# A helical minibinder against a DinB-like protein

The target was a bacterial DinB-like domain-containing protein: MSTRKLLLDFHAHIETSVLQDVENSSDQLFAESVGSLARPATNYMTEAGLFLSYAARYVANPDEVELLKMGPDPEKTQADSRRQSQIILKKGFRDIRKTIEALPEEQFSEMIMPMWRKEITKGHFLLYALAHVLYHDGQLALTQLMSGDQEIHWIKAL

The starting design was a 92-residue minibinder: SVRDRLLRFLEGLIDYFEDFADEKFDEAMNTSDADKKDEFLEAVDALSDIADALDDIYDSIKDSDFDGEEDQEEAMEAIEDVIERYKEFASR

This is the structural model for those sequences.
């Protein structure tokens, strides 16, 4: 299995699951903060979408200084609603899919240094960005349970 | 071939709408006006949906035994329907 096929299969699964989970969440639930330290879903789901778009642009143009400065910053860009978070997520999923489709197969093994930290391959960084969305969807799922919503929204029929 | 020319035409259209969606996305991320941010993000969603619809047409042409006048007419009608959705959105 090629790296491209693995990433596209994972992308399709994550996109379907996460967007279903967002669609089936209420606007009020998205705005709720759990306790004094937890961020609302309008914040962390928006961060997830922005990071997808960032990862896509960075992998395509790793030397772009402006793209490096555009990494996700929850304090500078936040969604005001679930609808805005949803749009930002959809855009992120589209951006990263187009990058995965366009990247030459041999470039998935190319090393980059995103966010001024350890070197990572382009393929690994794209996988990380997708896994990061799933991490935040777990936060959303927990919030749903805490509000009394026991339905599993992110799992598709297998 | 007619197929190849149509696929290249679709690539250009998809790129146009993707670039336009990116422009609106950047505008949304750089405005402090809440109503404008909402307007720009709705534009992002609409433009991205147009690009996705064109992607679907592209894939159907690429994966088919595309030949003959009927296939060409069906493809052109599908493309026109998608562009008409954009014109409706833009007039609002």
């Amino acid at each position: 299995m090629s790296t491209r096929k693995l990433l596209l299969d994972f992308h399709a699964h994550i996109e379907t699951s996460v967007l279903q989970d967002v669609e089936n969440s209420s606007d009020q639930l998205f705005a709720e903060s759990v306790g004094s330290l937890a961020r609302p879903a309008t914040n962390y789901m928006t961060e997830a979408g922005l990071f997808l778009s960032y990862a896509a642009r960075y992998v395509a143009n790793p030397d772009e200084v402006e793209l490096l400065k555009m990494g996700p910053d929850p304090e500078k860009t936040q969604a005001d609603s679930r609808r805005q978070s949803q749009i930002i997520l959809k855009k992120g999923f589209r951006d990263i899919r187009k990058t995965i489709e366009a990247l030459p197969e041999e470039q998935f093994s190319e090393m980059i240094m995103p966010m001024w930290r350890k070197e990572i391959t382009k393929g690994h960084f794209l996988l990380y960005a997708l896994a990061h969305v799933l991490y935040h969807d777990g936060q959303l799922a927990l919030t749903q349970l805490m509000s009394g919503d026991q339905e599993i929204h992110w799992i598709k029929a297998l | 071939s007619v197929r190849d020319r149509l696929l290249r035409f679709l690539e250009g259209l998809i790129d146009y709408f993707e670039d336009f969606a990116d422009e609106k996305f950047d505008e949304a991320m750089n405005t402090s006006d809440a109503d404008k941010k909402d307007e720009f993000l709705e534009a992002v969603d609409a433009l991205s949906d147009i690009a996705d619809a064109l992607d679907d047409i592209y894939d159907s042409i690429k994966d088919s035994d595309f030949d003959g006048e009927e296939d060409q007419e069906e493809a052109m009608e599908a493309i026109e329907d998608v562009i008409e959705r954009y014109k409706e959105f833009a007039s609002r």

The site was mostly helical and rich in positive charge. Target Arg83, Lys90, Lys91, Arg94, Arg97 and Lys98 lay beside the hydrophobic Leu50, Ile87 and Ile88, with Gln84 and the loop residue Asp80 nearby. The binder's first two helices met this surface with acidic side chains and a nonpolar group of Phe25, Leu41 and Val44.

All structures and effects on binding described here were computed, not measured. Each variant was built on and compared with the reference, the best design up to that point. The changes in the headings were all made in the binder.

## Glutamate 18 to aspartate, aspartate 52 to asparagine, glutamate 69 to proline

With these changes in place, the binder was predicted to outperform the starting design, and it became the reference. The shorter Asp18 kept the salt bridge to target Arg94 but gave up the packing against it and the bridge to Lys98. Asn52 exchanged salt bridges with target Arg94 and Arg97 for hydrogen bonds. Position 69, in the third helix, made no lasting contact before or after. These contacts offered no clear reason for the gain.

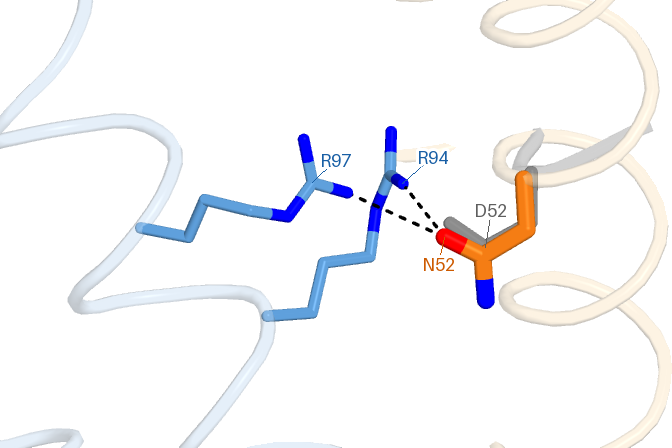
Aspartate 52 to asparagine beside target Arg94 and Arg97, with the old side chain gray, the new one orange and target residues blue. Throughout, dashed lines are the polar contacts of just the one model drawn; some don't hold up in repeat predictions, and the text doesn't count them.

## Phenylalanine 25 to methionine, aspartate 38 to glutamate, glutamate 42 to lysine, aspartate 45 to serine

These changes appeared to have little effect on predicted binding, and the reference stayed. Met25 still packed against target Ile88 and Lys91, while binder Met29 took over the contact with Leu50. Glu38 preserved the hydrogen bond to target Gln84. Lys42 and Ser45 gave up the salt bridges to target Arg83 and, from position 45, Lys90, which suggested that these were dispensable in this combination.

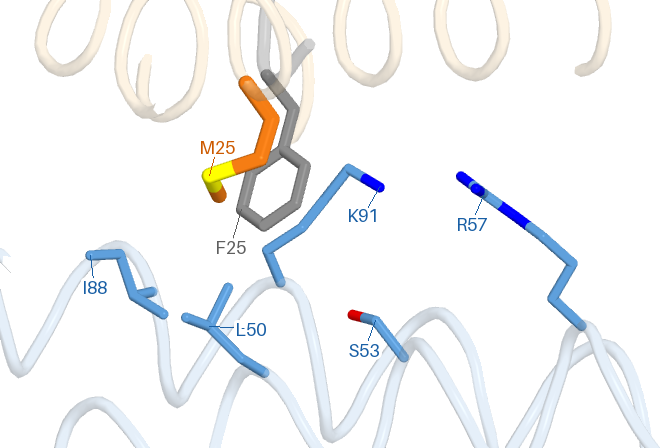
Phenylalanine 25 to methionine near target Leu50, Ile88 and Lys91.

## Tyrosine 16 to lysine, leucine 54 to alanine

In comparison to the reference, this binder showed a gain in predicted affinity, and both changes were carried forward. Neither position, one in each of the first two helices, touched the target steadily before or after. Any benefit was presumably indirect, perhaps through how the helices sat together.

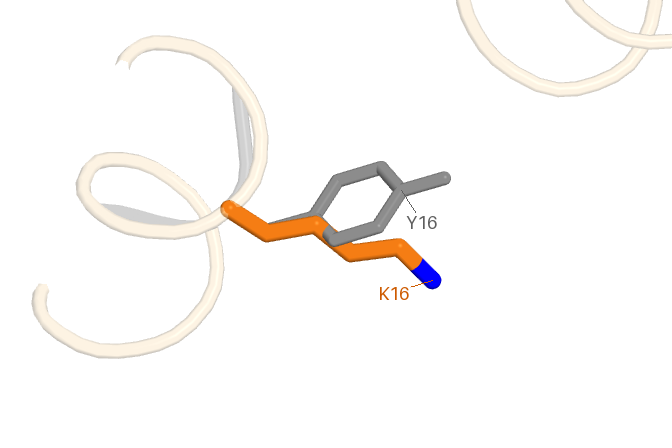
Tyrosine 16 to lysine, with no target residue close enough to be drawn.

## Alanine 21 to glutamine, leucine 41 to aspartate

This pair pushed predicted binding sharply downward, leaving no reliable bound structure. Binder Ala21 had only grazed target Lys91, whereas Leu41 had rested on Gln84, Ile87 and Ile88. Burying a carboxylate against isoleucines costs hydration without supplying a partner charge, so Asp41 was the likelier cause.

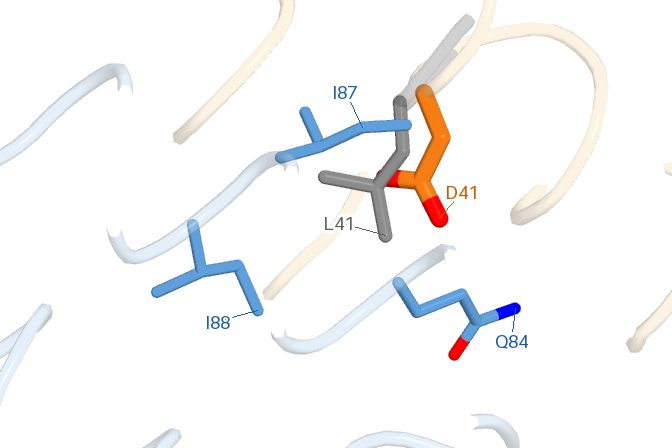
Leucine 41 to aspartate, laid onto the earlier pose beside target Gln84, Ile87 and Ile88.

## Aspartate 18 to tryptophan, lysine 37 to phenylalanine, asparagine 52 to tyrosine

Carrying three new aromatic residues, the binder was impaired in modelled binding. Trp18 lay against target Arg94 in place of a salt bridge, and Tyr52 lost the hydrogen bonds to Arg94 and Arg97. Lys37 had bonded to target Asp80 and the Gln78 backbone; Phe37 instead packed on Gln78, Ala79 and Gln84. Binder Phe25 also slipped off target Leu50 and Ile88. The added bulk apparently did not repay these losses.

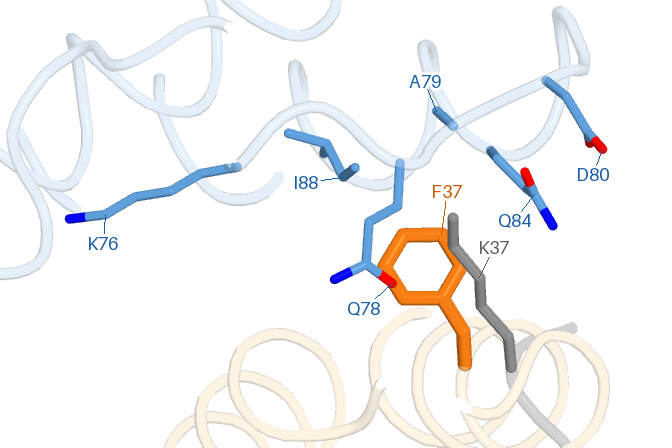
Lysine 37 to phenylalanine near target Gln78, Ala79, Asp80 and Gln84.

## Aspartate 18 to glutamate, phenylalanine 25 to leucine

These changes likely made the binder neither tighter nor looser in the prediction, and were not kept. Glu18 retained the salt bridge to target Arg94 and added packing, although binder Asn52 lost its bond to Arg97. Leu25 reached target Leu50, Ile88 and Lys91 just as phenylalanine had, suggesting that nonpolar character mattered more here than a ring.

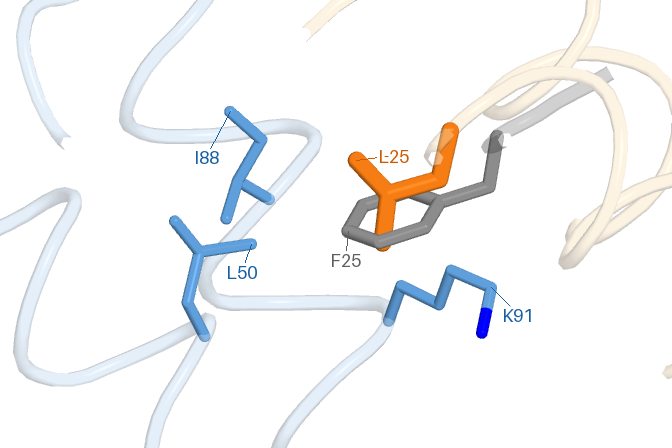
Phenylalanine 25 to leucine against target Leu50, Ile88 and Lys91.

## Phenylalanine 25 to arginine, lysine 37 to glutamate, aspartate 55 to phenylalanine

With these changes, the binder was predicted to underperform the reference by far, and no dependable complex emerged. Arg25 would have brought charge to the hydrophobic patch beside target Lys91, and Glu37 would have faced the like-charged Asp80. Phe55 removed salt bridges to target Arg94, Arg97 and Lys98. Any of these could have contributed.

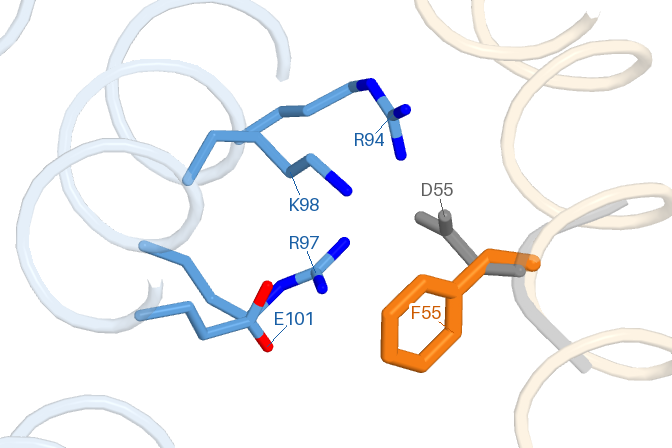
Aspartate 55 to phenylalanine, laid onto the earlier pose near target Arg94, Arg97, Lys98 and Glu101.

## Leucine 41 to alanine, glutamate 42 to aspartate, aspartate 45 to glutamate, alanine 51 to serine

This set appeared to impair modelled binding severely, and the binder could not be placed with confidence. Positions 42 and 45, which had paired with target Arg83, kept their charge, and Ala51 had only brushed Arg94. Ala41, however, removed most of the side chain covering target Ile87 and Ile88, a plausible though unisolated cause.

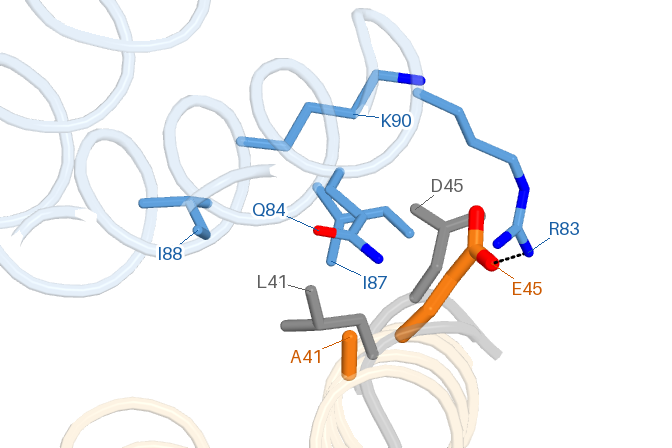
Aspartate 45 to glutamate and leucine 41 to alanine near target Arg83, Gln84, Ile87, Ile88 and Lys90.

## Aspartate 18 to alanine, alanine 21 to glutamine, aspartate 45 to tyrosine, alanine 51 to tyrosine

Against the reference, this binder showed a large loss of predicted affinity. Gln21 and Tyr51 gained contact with target Arg94, and Tyr45 lay on Arg83 and Ile87 without the former salt bridges. Meanwhile binder positions 18, 52 and 55 all lost their polar bonds to Arg94. A new salt bridge from binder Asp22 to that arginine evidently did not compensate.

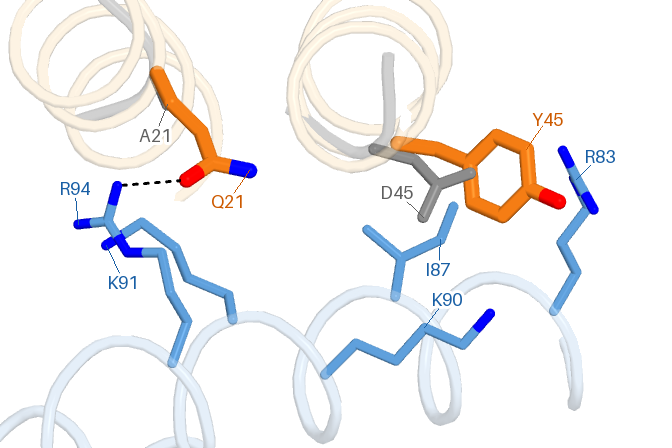
Aspartate 45 to tyrosine and alanine 21 to glutamine near target Arg83, Ile87, Lys90, Lys91 and Arg94.

## Aspartate 18 to glutamate, serine 48 to glycine

These changes pushed predicted binding downward, and the binder shifted on the target. Glu18 kept its bridge to target Arg94 and now packed on Ile87, Lys90 and Lys91, but binder Leu41 lost Ile88. Because Glu18 had been tolerated alongside Leu25, suspicion fell on Gly48. The serine had only skimmed target Lys91 and Arg94, but glycine offers no side chain and tends to weaken a helix.

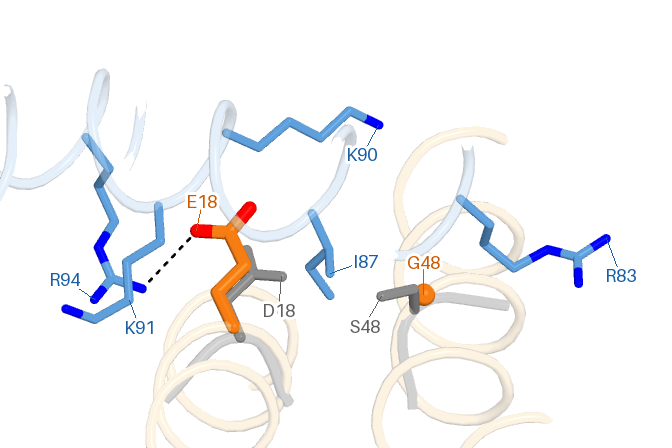
Aspartate 18 to glutamate and serine 48 to glycine near target Ile87, Lys90, Lys91 and Arg94, with the old binder laid onto the new pose.

## Aspartate 18 to glutamine, alanine 34 to aspartate, alanine 51 to leucine, asparagine 52 to aspartate

Carrying these changes, the binder was weaker in computed binding. At target Arg94, Gln18 traded a salt bridge for a hydrogen bond, Leu51 added packing, and Asp52 formed a salt bridge while losing Arg97. Position 34, previously out of contact, now held a negative charge near target Asp80, which may have been repulsive.

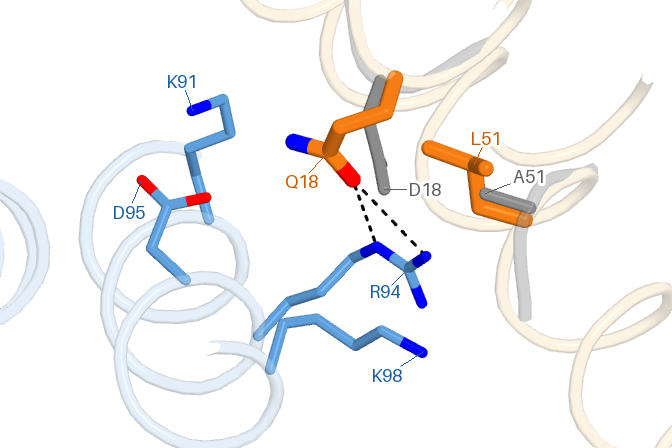
Aspartate 18 to glutamine and alanine 51 to leucine near target Lys91, Arg94, Asp95 and Lys98.

## Lysine 37 to glutamate, glutamate 42 to arginine, alanine 51 to valine, aspartate 55 to asparagine

The prediction made this a far looser binder than the reference. Both charge reversals turned salt bridges into likely repulsions, setting Glu37 near target Asp80 and Arg42 against target Arg83. Val51 packed on target Arg94, but Asn55 scarcely reached it, and binder Asn52 lost its hydrogen bonds.

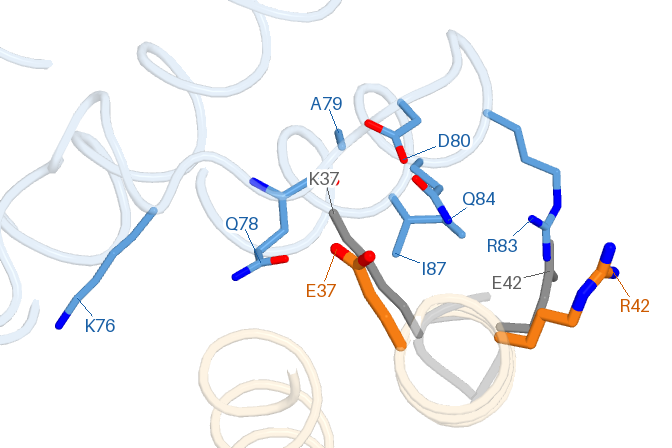
Lysine 37 to glutamate and glutamate 42 to arginine near target Asp80 and Arg83.

## Aspartate 22 to histidine, lysine 37 to asparagine, serine 48 to glutamine

With these changes in place, the binder fell behind the reference in predicted binding. His22 replaced a salt bridge to target Lys91 with a hydrogen bond, and Asn37 left Asp80 and the Gln78 backbone for Gln84. Gln48 packed on target Lys91 and Arg94, yet binder Phe25 and Leu41 both lost Ile88. Weaker charge pairing and poorer hydrophobic cover may each have counted.

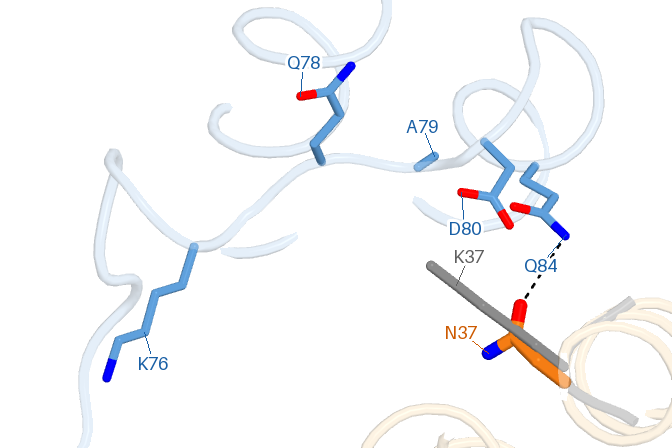
Lysine 37 to asparagine near target Gln78, Asp80 and Gln84.

## Methionine 29 to tryptophan, valine 44 to leucine, aspartate 45 to glutamate, aspartate 49 to tryptophan

This combination appeared to impair predicted binding greatly. Where methionine had made only glancing contact, Trp29 packed on target Thr46, Leu50 and Ile88 and bonded to the Lys76 backbone. Leu44 kept valine's partners, while Glu45 and Trp49 lost touch with target Lys90, and binder Asn52 with Arg97. The contacts did not readily explain so large a drop.

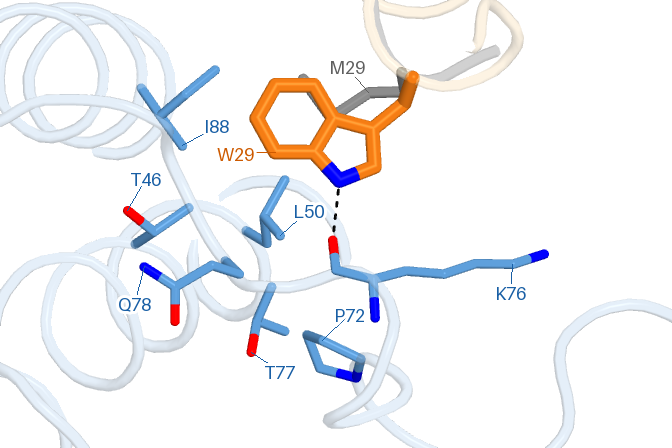
Methionine 29 to tryptophan near target Thr46, Leu50, Lys76 and Ile88.

## Methionine 29 to alanine, lysine 37 to alanine, alanine 51 to lysine

Relative to the reference, this binder showed a steep loss of computed affinity and had no credible docked position. Ala29 withdrew a side chain from the edge of target Leu50 and Ile88, and Ala37 removed the bonds to Gln78 and Asp80. Lys51 would have put a positive charge beside target Arg94, possibly compounding those losses.

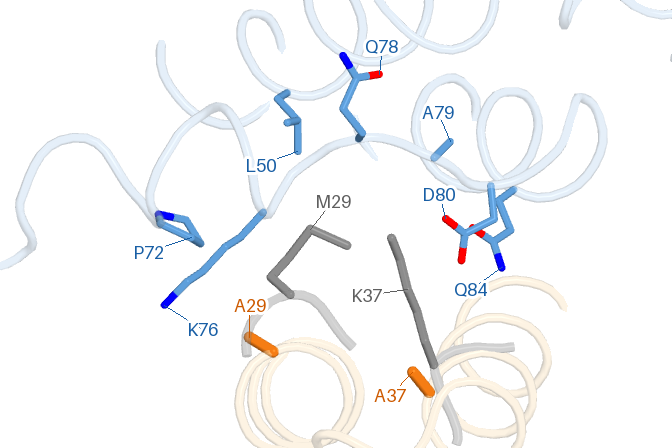
Lysine 37 to alanine and methionine 29 to alanine, laid onto the earlier pose near target Leu50, Gln78 and Asp80.

## Leucine 41 to phenylalanine, aspartate 45 to serine, serine 48 to valine, aspartate 55 to serine

These changes pushed predicted binding upward, and the variant became the reference. Phe41 presented a larger surface to target Gln84, Ile87 and Ile88. Val48 turned a marginal contact into packing on Lys90, Lys91 and Arg94, whose long side chains are largely hydrocarbon. Ser45 and Ser55 gave up salt bridges but hydrogen-bonded to target Lys90 and Arg94, respectively, while binder Asp15 and Asp18 picked up Lys98. Better nonpolar packing with polar partners retained was a reasonable explanation, though no single change could be credited.

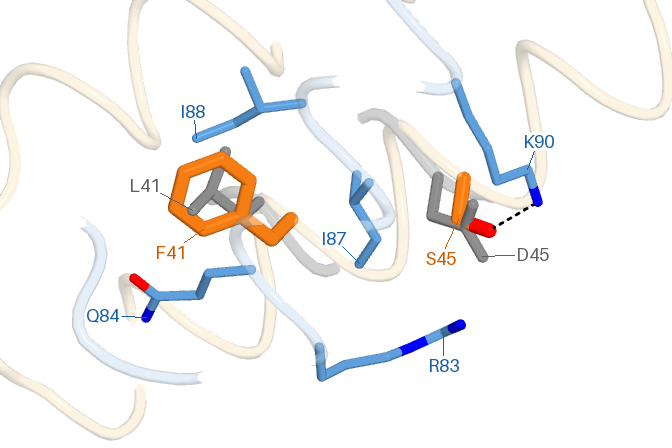
Leucine 41 to phenylalanine and aspartate 45 to serine near target Gln84, Ile87, Ile88 and Lys90.

## Lysine 37 to arginine, phenylalanine 41 to tyrosine, alanine 51 to proline

Carrying these changes, the binder was impaired in predicted binding relative to the new reference. All three positions kept their partners: Arg37 with target Asp80, Tyr41 with Gln84, Ile87 and Ile88, and Pro51 with Arg94. Proline may have distorted the second helix, consistent with neighboring Asn52 losing its bond to target Arg97.

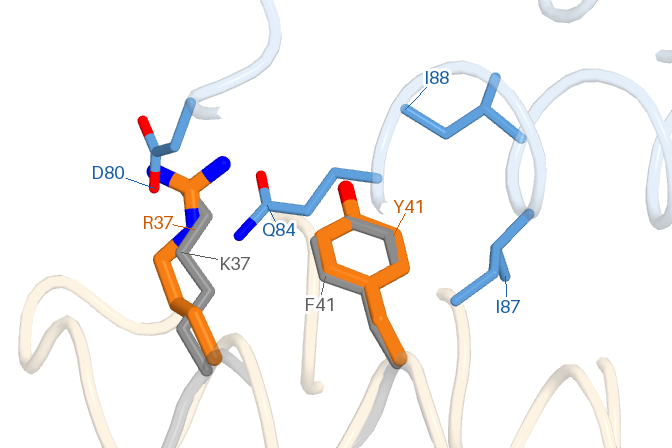
Phenylalanine 41 to tyrosine and lysine 37 to arginine near target Asp80, Gln84, Ile87 and Ile88.

## Valine 48 to threonine, serine 55 to arginine, aspartate 56 to glutamate

These changes likely made the binder much looser, according to the prediction. Thr48, valine's shape with a hydroxyl replacing one methyl, lost the packing on target Lys90, Lys91 and Arg94. Arg55 exchanged a hydrogen bond for like-charge proximity to Arg94 and Lys98, and Glu56 lost the salt bridge to Arg97. Packing and charge matching seemed to suffer together.

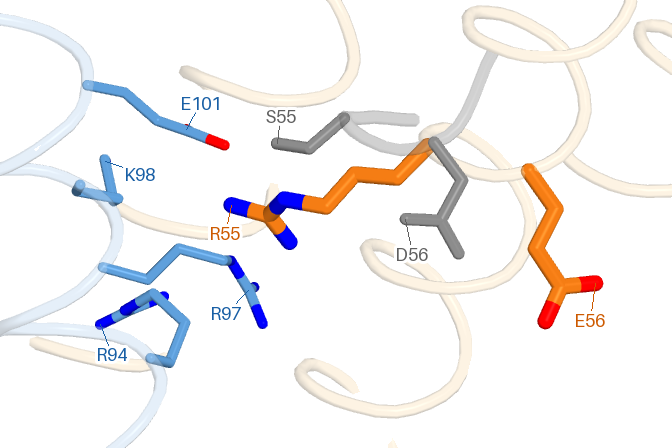
Serine 55 to arginine and aspartate 56 to glutamate near target Arg94, Arg97, Lys98 and Glu101.

## The final design and the target's preferences

The best design was the variant that introduced Phe41, Ser45, Val48 and Ser55, having inherited Lys16, Asp18, Asn52, Ala54 and Pro69. It was predicted to bind far better than the starting design, with a confidently modelled interface.

Its sequence was: SVRDRLLRFLEGLIDKFDDFADEKFDEAMNTSDADKKDEFFEAVSALVDIANAASDIYDSIKDSDFDGPEDQEEAMEAIEDVIERYKEFASR

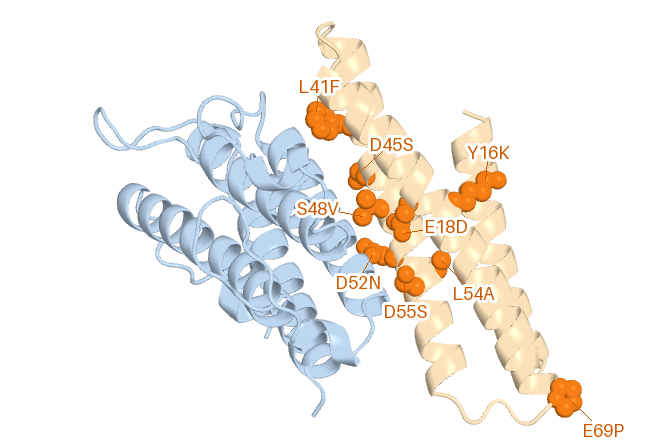
The final complex, with the target pale blue, the binder pale orange and side chains that differ from the start as orange spheres.

Because changes always came in groups, the preferences at single positions remained inferences. The predictions favored a nonpolar center, with binder Phe25, Phe41 and Val44 covering target Leu50, Ile87 and Ile88, and Val48 lying along Lys90, Lys91 and Arg94. Leucine or methionine seemed tolerable at position 25, and position 41 appeared to need a large hydrophobic side chain.

Around that center, they favored acids and small hydrogen-bonding residues. Binder Asp15 and Asp18 met target Lys98, Asp22 met Lys91, Glu42 met Arg83, and Ser45 and Asp49 met Lys90. Binder Asp18, Asn52 and Ser55 surrounded target Arg94, while Asn52, Asp56 and Asp59 engaged Arg97. Near target Asp80 the preferred charge reversed, and every variant that replaced binder Lys37 fared worse, as did every variant that replaced Ala51.

The predictions argued against charge in the hydrophobic patch, positive residues facing target Arg94 and Lys98, acids near Asp80, glycine or proline in the middle of the second helix, and bulky rings in place of polar contacts.